# Side chains at the interface of a minibinder and a MIP18 family-like domain

Target, a MIP18 family-like domain-containing protein: MTKEEEILEKLKEVKDPEFGHSIIERKLIDEVKVEGDTAKILFHLTVPFCPDVFALFIGREIKKKAKEVEGIKKVEIAVQKHAKADKLNEILSKEE

Starting minibinder, 63 residues: SRAYRRWFARQIIEKFPKRDQLQIFIDALESEVNGPQFPKRSKAVQKMFKYVLRKVQQALAAQ

This is the structural model for those sequences.
């Protein structure tokens, strides 16, 4: 399996907090690319005005789960197609 | 539902227990509760966000 496929398999464990379904089943992941020890992940939510707290919860869960994959030390995550994408991405870019 | 909001508050507090992490969620919850979309949310959703905000604030204050 590629590192991208390993990450996608791991992300099946991340649930949409509103409905409890996997974000993979909901097709919320738009791109996964691994460069060295860094995973670059793009995601979206079902609507542009999804509450910020849901977007942040999902984004931070994606970061935590992707880091559990062997060889991944850093995750660069971004939400797209969201009314507050720039604000949310600034928050999501910070280290935990 | 009432079980859901208790579950979501617990998820935030347990998975992101550091002070700066909790503050990030508090800021997002305050932005939602005070924001232009909040009156458009259902009453159940409004109650859930207010509840979760209060519980996360209490968790931060208890540290």

The site centres on a hydrophobic stretch of target helix bearing Val53, Phe54, Leu56 and Phe57. Around it lie two target loops, one with Pro17 and Glu18 and one with Phe49 and Pro51, and a charged rim that includes Asp52, Arg60, Glu61 and several lysines. The binder has three helices and a Phe49 of its own.

Every structure here is computed, and every statement about binding is inferred from those models rather than measured. Each round makes one or two swaps in the parent, the best design so far, and swaps carry forward only if they improve on it.

## The hydrophobic patch and its borders

Round 1: what does F49Y do in the binder's third helix?

Prediction: Computed binding goes down. The binder's Phe49 rests against target Pro51, Val53 and Phe54, whereas tyrosine keeps only Pro51. Its hydroxyl probably suits this nonpolar surface poorly.

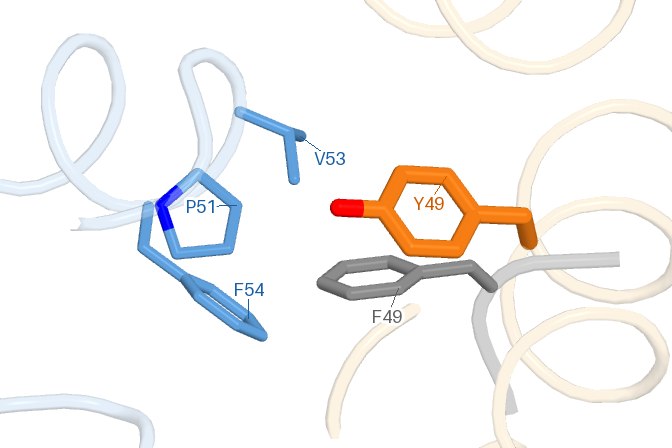
F49Y beside target Pro51, Val53 and Phe54, with the old side chain gray, the new one orange and target residues blue. Here and below, any dashes link polar atoms that lie close in one sampled model; the description keeps to bonds found in a majority of the models.

Round 2: how does E32V in the second helix fare with M48L in the third?

Prediction: The pair brings a large predicted loss. In the parent, Glu32 only grazes target Pro51, and Met48 target Phe54. The variant cannot be placed reliably, so contacts offer no explanation.

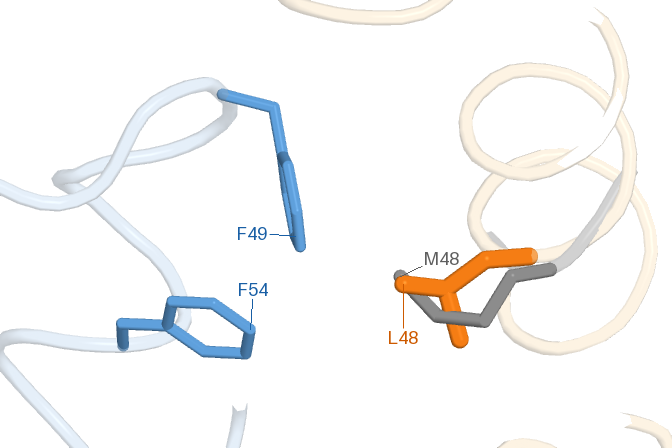
M48L with target Phe49 and Phe54.

Round 3: what about a larger ring, F49W?

Prediction: Computed binding falls. Tryptophan meets the same three target residues as phenylalanine, while binder Phe16 loses target Lys64. The added bulk may shift how the binder sits.

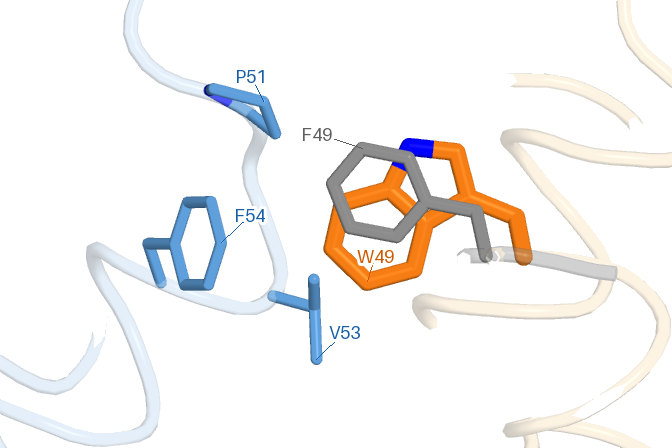
F49W with target Pro51, Val53 and Phe54.

Round 4: what follows from A28M in the second helix?

Prediction: Computed binding goes down sharply. Methionine keeps alanine's contacts with target Asp52 and Val53 and adds Leu56 and Leu88. However, binder Phe8 loses target Val53 and binder Phe16 loses target Lys64, suggesting that the longer side chain disturbs packing elsewhere.

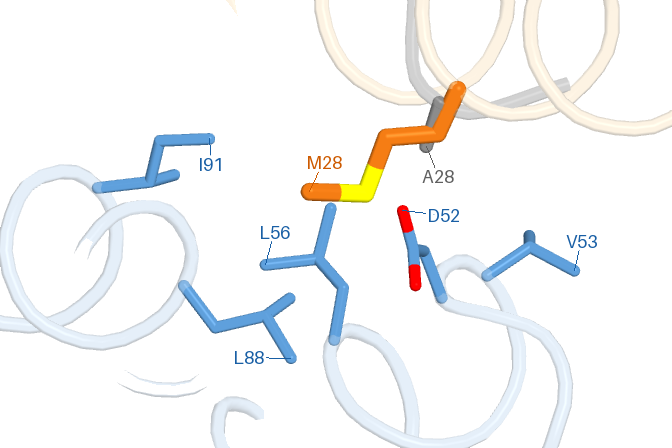
A28M with target Asp52, Val53, Leu56 and Leu88.

Round 5: what does Q37Y do in the loop after the second helix?

Prediction: Computed binding is about level, and the parent stays. Glutamine lies against target Phe49, while tyrosine finds no lasting partner, so that contact seems to matter little.

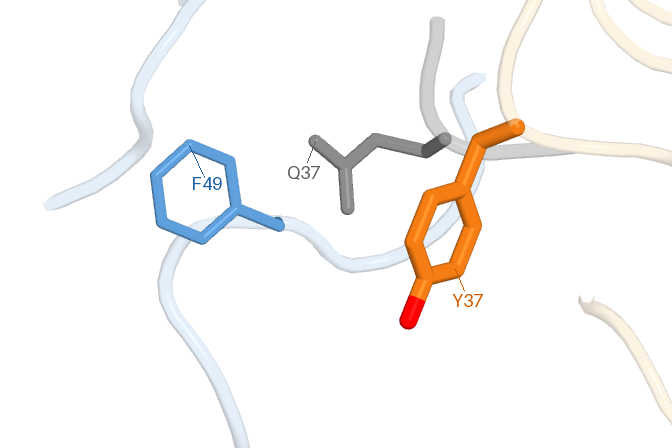
Q37Y with target Phe49.

Round 6: how does K15A in the first helix fare with E32R?

Prediction: A large predicted loss results, with no dependable model of the complex. Alanine cannot reproduce binder Lys15's salt bridge to target Glu61, and Arg32 reverses a charge near target Pro51. Either swap could be responsible.

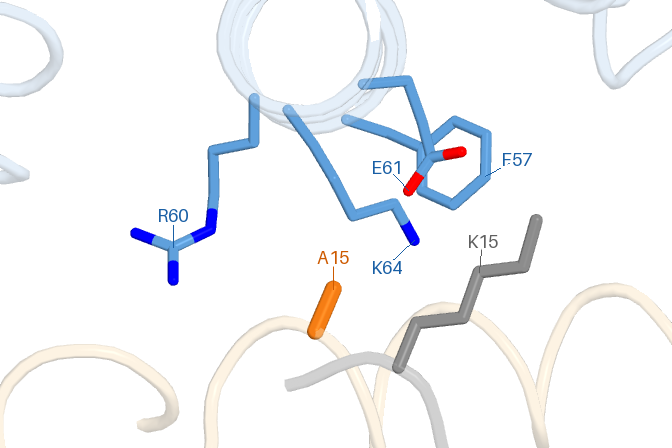
K15A with target Phe57, Arg60, Glu61 and Lys64.

Round 7: what if the loop swap R41K accompanies F49Y?

Prediction: Computed binding goes down. Binder Arg41 hydrogen-bonds to the backbone of target Phe49 and touches Pro51, and lysine holds neither contact. Binder Tyr49 only skims the patch. Since F49Y alone also gives a loss, lysine's share is unclear.

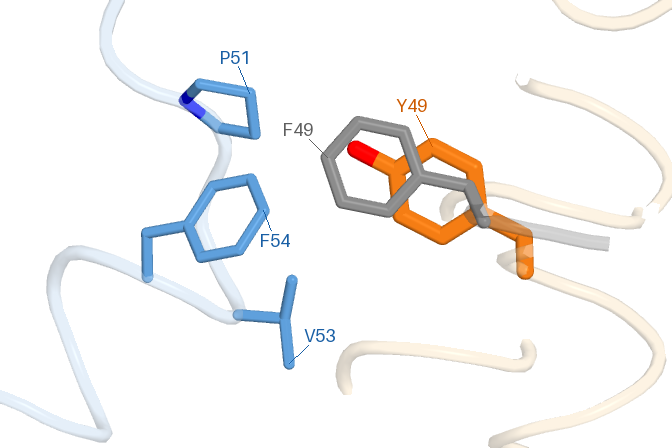
F49Y with target Pro51, Val53 and Phe54.

Round 8: what comes of E32W with F49V?

Prediction: The predicted loss is large, and the binder's placement becomes uncertain. Valine may be too short to cover target Pro51, Val53 and Phe54 as the ring does, though the bulky Trp32 at the binder's edge could also contribute.

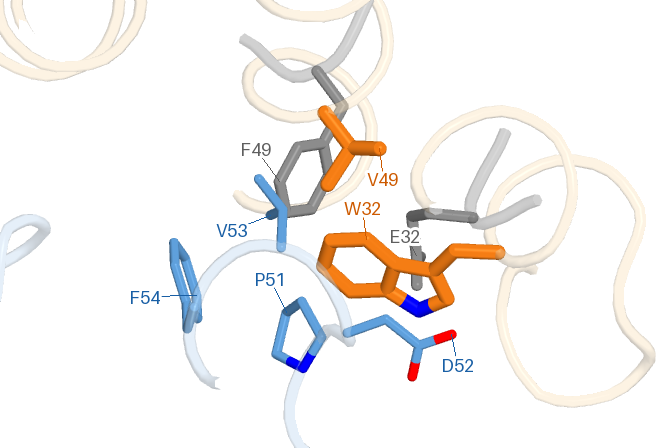
E32W and F49V with target Pro51, Asp52, Val53 and Phe54.

## Around target Phe54 and Phe57

Round 9: what does F25H do in the second helix?

Prediction: Computed binding drops steeply. Binder Phe25 nestles among target Val53, Leu56, Phe57 and Arg60, while histidine loses Leu56 and only brushes the rest. A smaller, more polar ring probably fills this space poorly, and new contacts between binder Tyr4 and target Glu18 do not compensate.

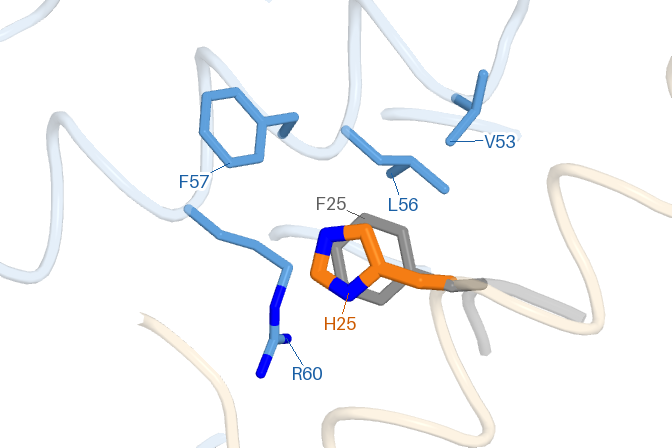
F25H with target Val53, Leu56, Phe57 and Arg60.

Round 10: how do Q11W and S31N fare in the first and second helices?

Prediction: Together they give a large predicted loss. The parent's Gln11 leans on target Phe57, and its Ser31 hydrogen-bonds to target Lys87. Without a trustworthy structure for the variant, the cause stays open.

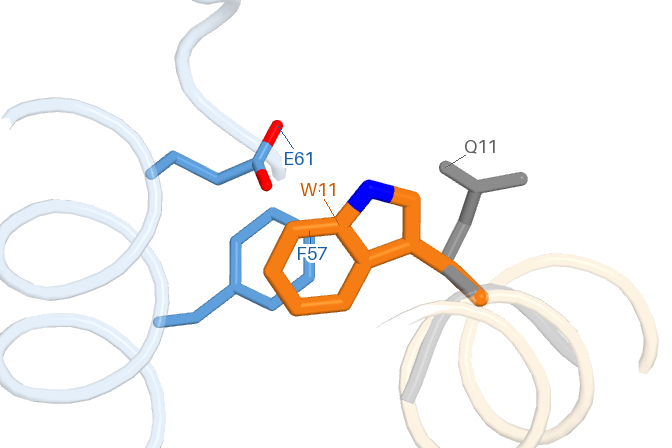
Q11W, overlaid on the parent's pose, with target Phe57 and Glu61.

Round 11: what about L29W in the second helix with F49I?

Prediction: Computed binding goes far down, and no clear arrangement emerges. Both original side chains touch target Val53, so enlarging one and reshaping the other may spoil their shared fit.

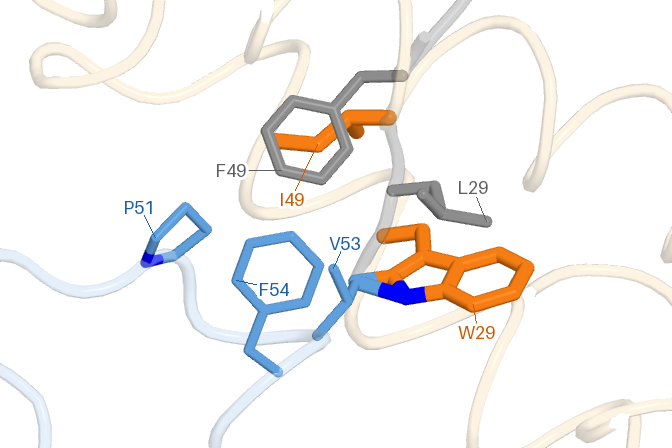
L29W and F49I with target Pro51, Val53 and Phe54.

Round 12: what does F8Y do in the first helix?

Prediction: One added hydroxyl brings a large predicted loss. The ring keeps target Pro17, Phe54 and Phe57 but loses Val53, and binder Ser31 loses its bond to target Lys87. Burying a polar group among hydrophobic residues is the likely cost.

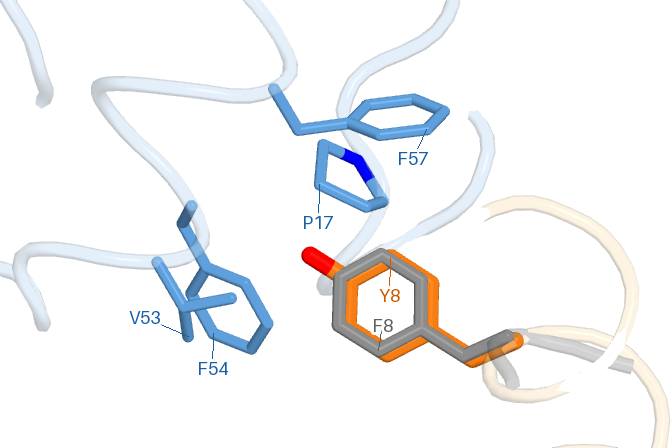
F8Y with target Pro17, Val53, Phe54 and Phe57.

Round 13: what follows from M48Y?

Prediction: Computed binding is essentially unchanged, so the swap is not kept. Tyrosine settles on target Phe54, which methionine hardly reaches, and hydrogen-bonds to the backbone of target Pro17. Binder Tyr4 also gains target Phe19 and Gly20, while binder Ser31 loses target Lys87. More contacts need not mean a better design.

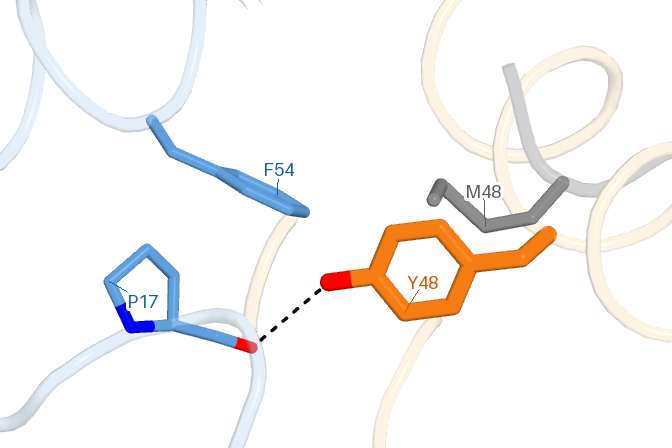
M48Y with target Pro17 and Phe54.

Round 14: how does F8R fare with F25M?

Prediction: Computed binding falls a long way, leaving no reliable pose. Two rings that cover target Val53 and Phe57 give way to flexible chains, one charged, which plausibly undoes the hydrophobic centre.

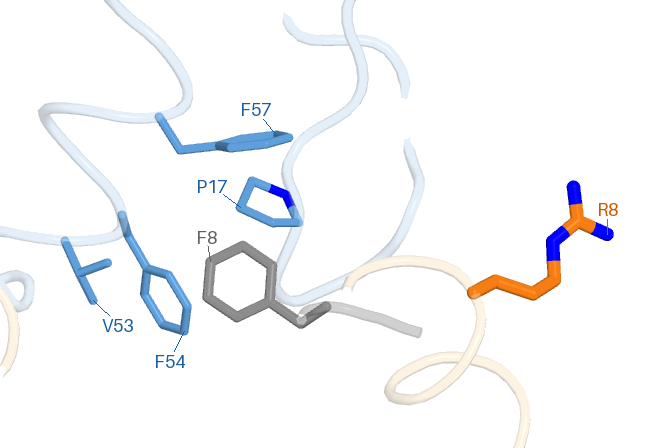
F8R, overlaid on the parent's pose, with target Pro17, Val53, Phe54 and Phe57.

## The charged rim and the target's Glu18 loop

Round 15: what comes of A28R with E32N?

Prediction: The result is a predicted loss. Binder Arg28 forms a salt bridge with target Asp52 and reaches Leu56 and Ile91, and binder Asn32 hydrogen-bonds to the same aspartate. Yet arginine gives up alanine's contact with target Val53 and sits near the positive Lys87, which may outweigh those additions.

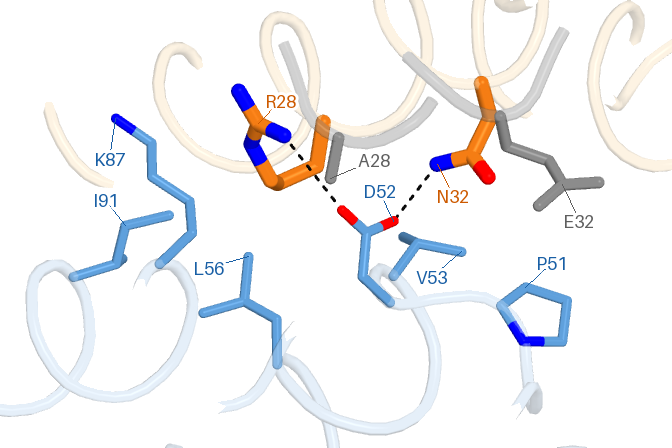
A28R and E32N with target Asp52, Val53, Leu56, Lys87 and Ile91.

Round 16: what does Y4R do early in the first helix?

Prediction: Computed binding goes up sharply, and this variant becomes the parent. Tyrosine's hydrogen bond to the backbone of target Pro17 gives way to arginine lying along Glu18 and Phe19. Binder Trp7 gains target Phe57, and binder Val45 gains target Glu18, although hydrogen bonds to target Lys64 and Lys87 disappear. A positive charge probably suits this acidic loop, even with no salt bridge modelled.

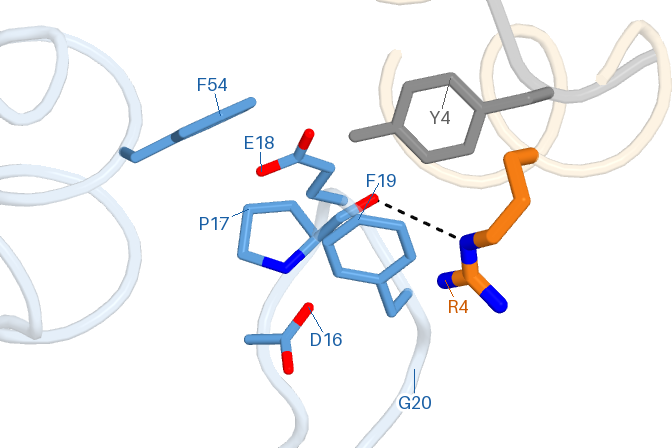
Y4R with target Asp16, Pro17, Glu18 and Phe19.

Round 17: how does R4M fare with R41G?

Prediction: Computed binding goes down. Binder Met4 touches target Pro17, Phe19 and Gly20 but leaves Glu18, and binder Gly41 loses arginine's hold on target Phe49 and Pro51. Removing either arginine could explain it.

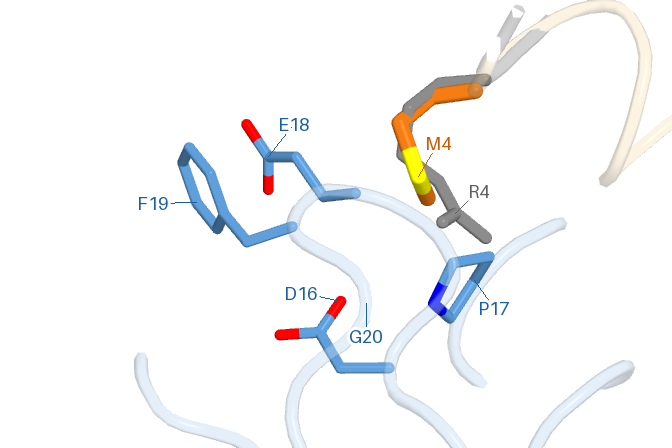
R4M with target Pro17, Glu18, Phe19 and Gly20.

Round 18: what about R4W with F8W?

Prediction: A large predicted loss follows. Binder Trp4 contacts target Pro17 and Glu18, and binder Trp8 keeps phenylalanine's partners, but the contacts recently gained by binder Trp7 and Val45 vanish. Lost charge, crowding or both may be at work.

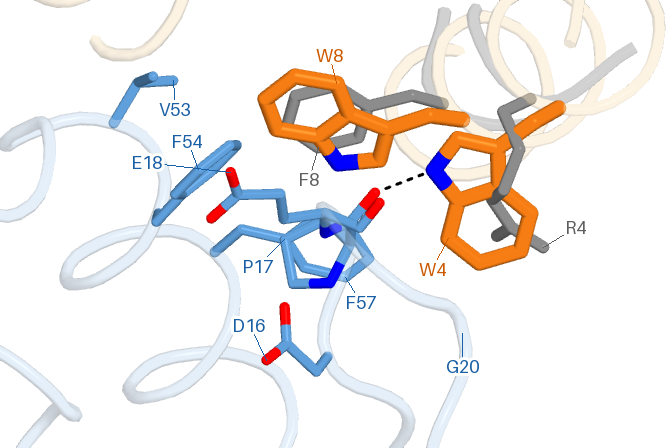
R4W and F8W with target Pro17, Glu18, Val53, Phe54 and Phe57.

Round 19: what do I24D and E32D do in the second helix?

Prediction: They bring a predicted gain, and both are kept. Like isoleucine, binder Asp24 touches target Ile91, and it adds salt bridges to Arg60 and Lys94. Binder Gln21 also engages target Arg60, while binder Arg4 loses target Phe19. Binder Asp32 still only grazes target Pro51, so the salt bridges are a plausible cause, but neither swap is tested alone.

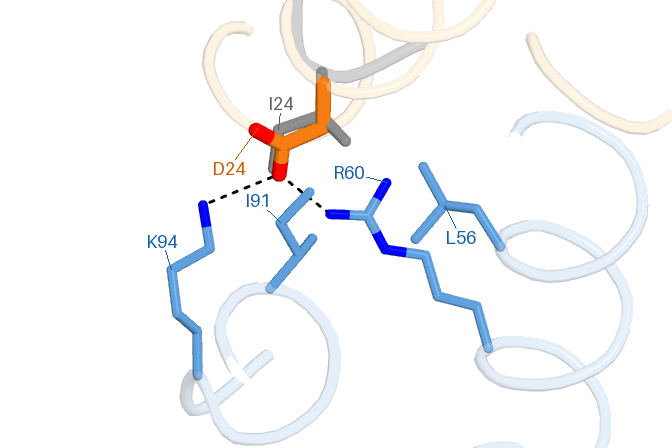
I24D with target Leu56, Arg60, Ile91 and Lys94.

## The whole interface

The best design overall carries Y4R, I24D and E32D, for a large predicted gain over the start: SRARRRWFARQIIEKFPKRDQLQDFIDALESDVNGPQFPKRSKAVQKMFKYVLRKVQQALAAQ

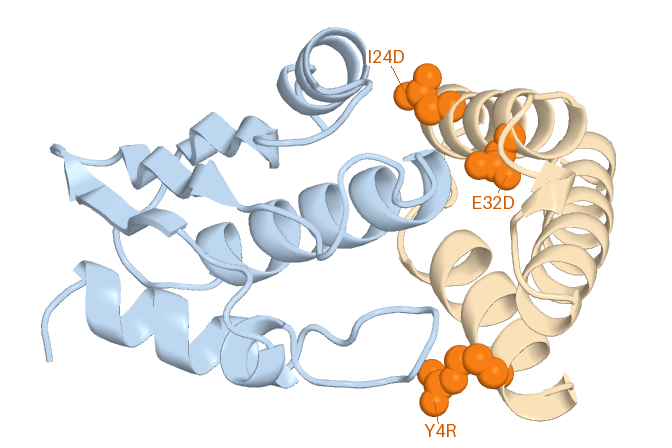
The final complex, with the target pale blue, the binder pale orange and side chains that differ from the start as orange spheres.

The predictions favor a binder with phenylalanine at positions 8, 25 and 49, together covering target Val53, Phe54 and Phe57. More polar rings lower computed binding at all three, as does tryptophan at 49. Nearby, binder position 28 does best as a small alanine.

Around that core, the models favor complementary charge: binder Arg4 beside target Glu18, and binder Asp24, tested only with Asp32, between target Arg60 and Lys94. Binder Lys15, Leu29 and Arg41 seem worth keeping, though the evidence comes from paired swaps. Binder positions 37 and 48 accept tyrosine without predicted benefit.

The predictions argue against polar groups in the hydrophobic centre and extra bulk where the fit is already close, even when the larger side chain makes more contacts.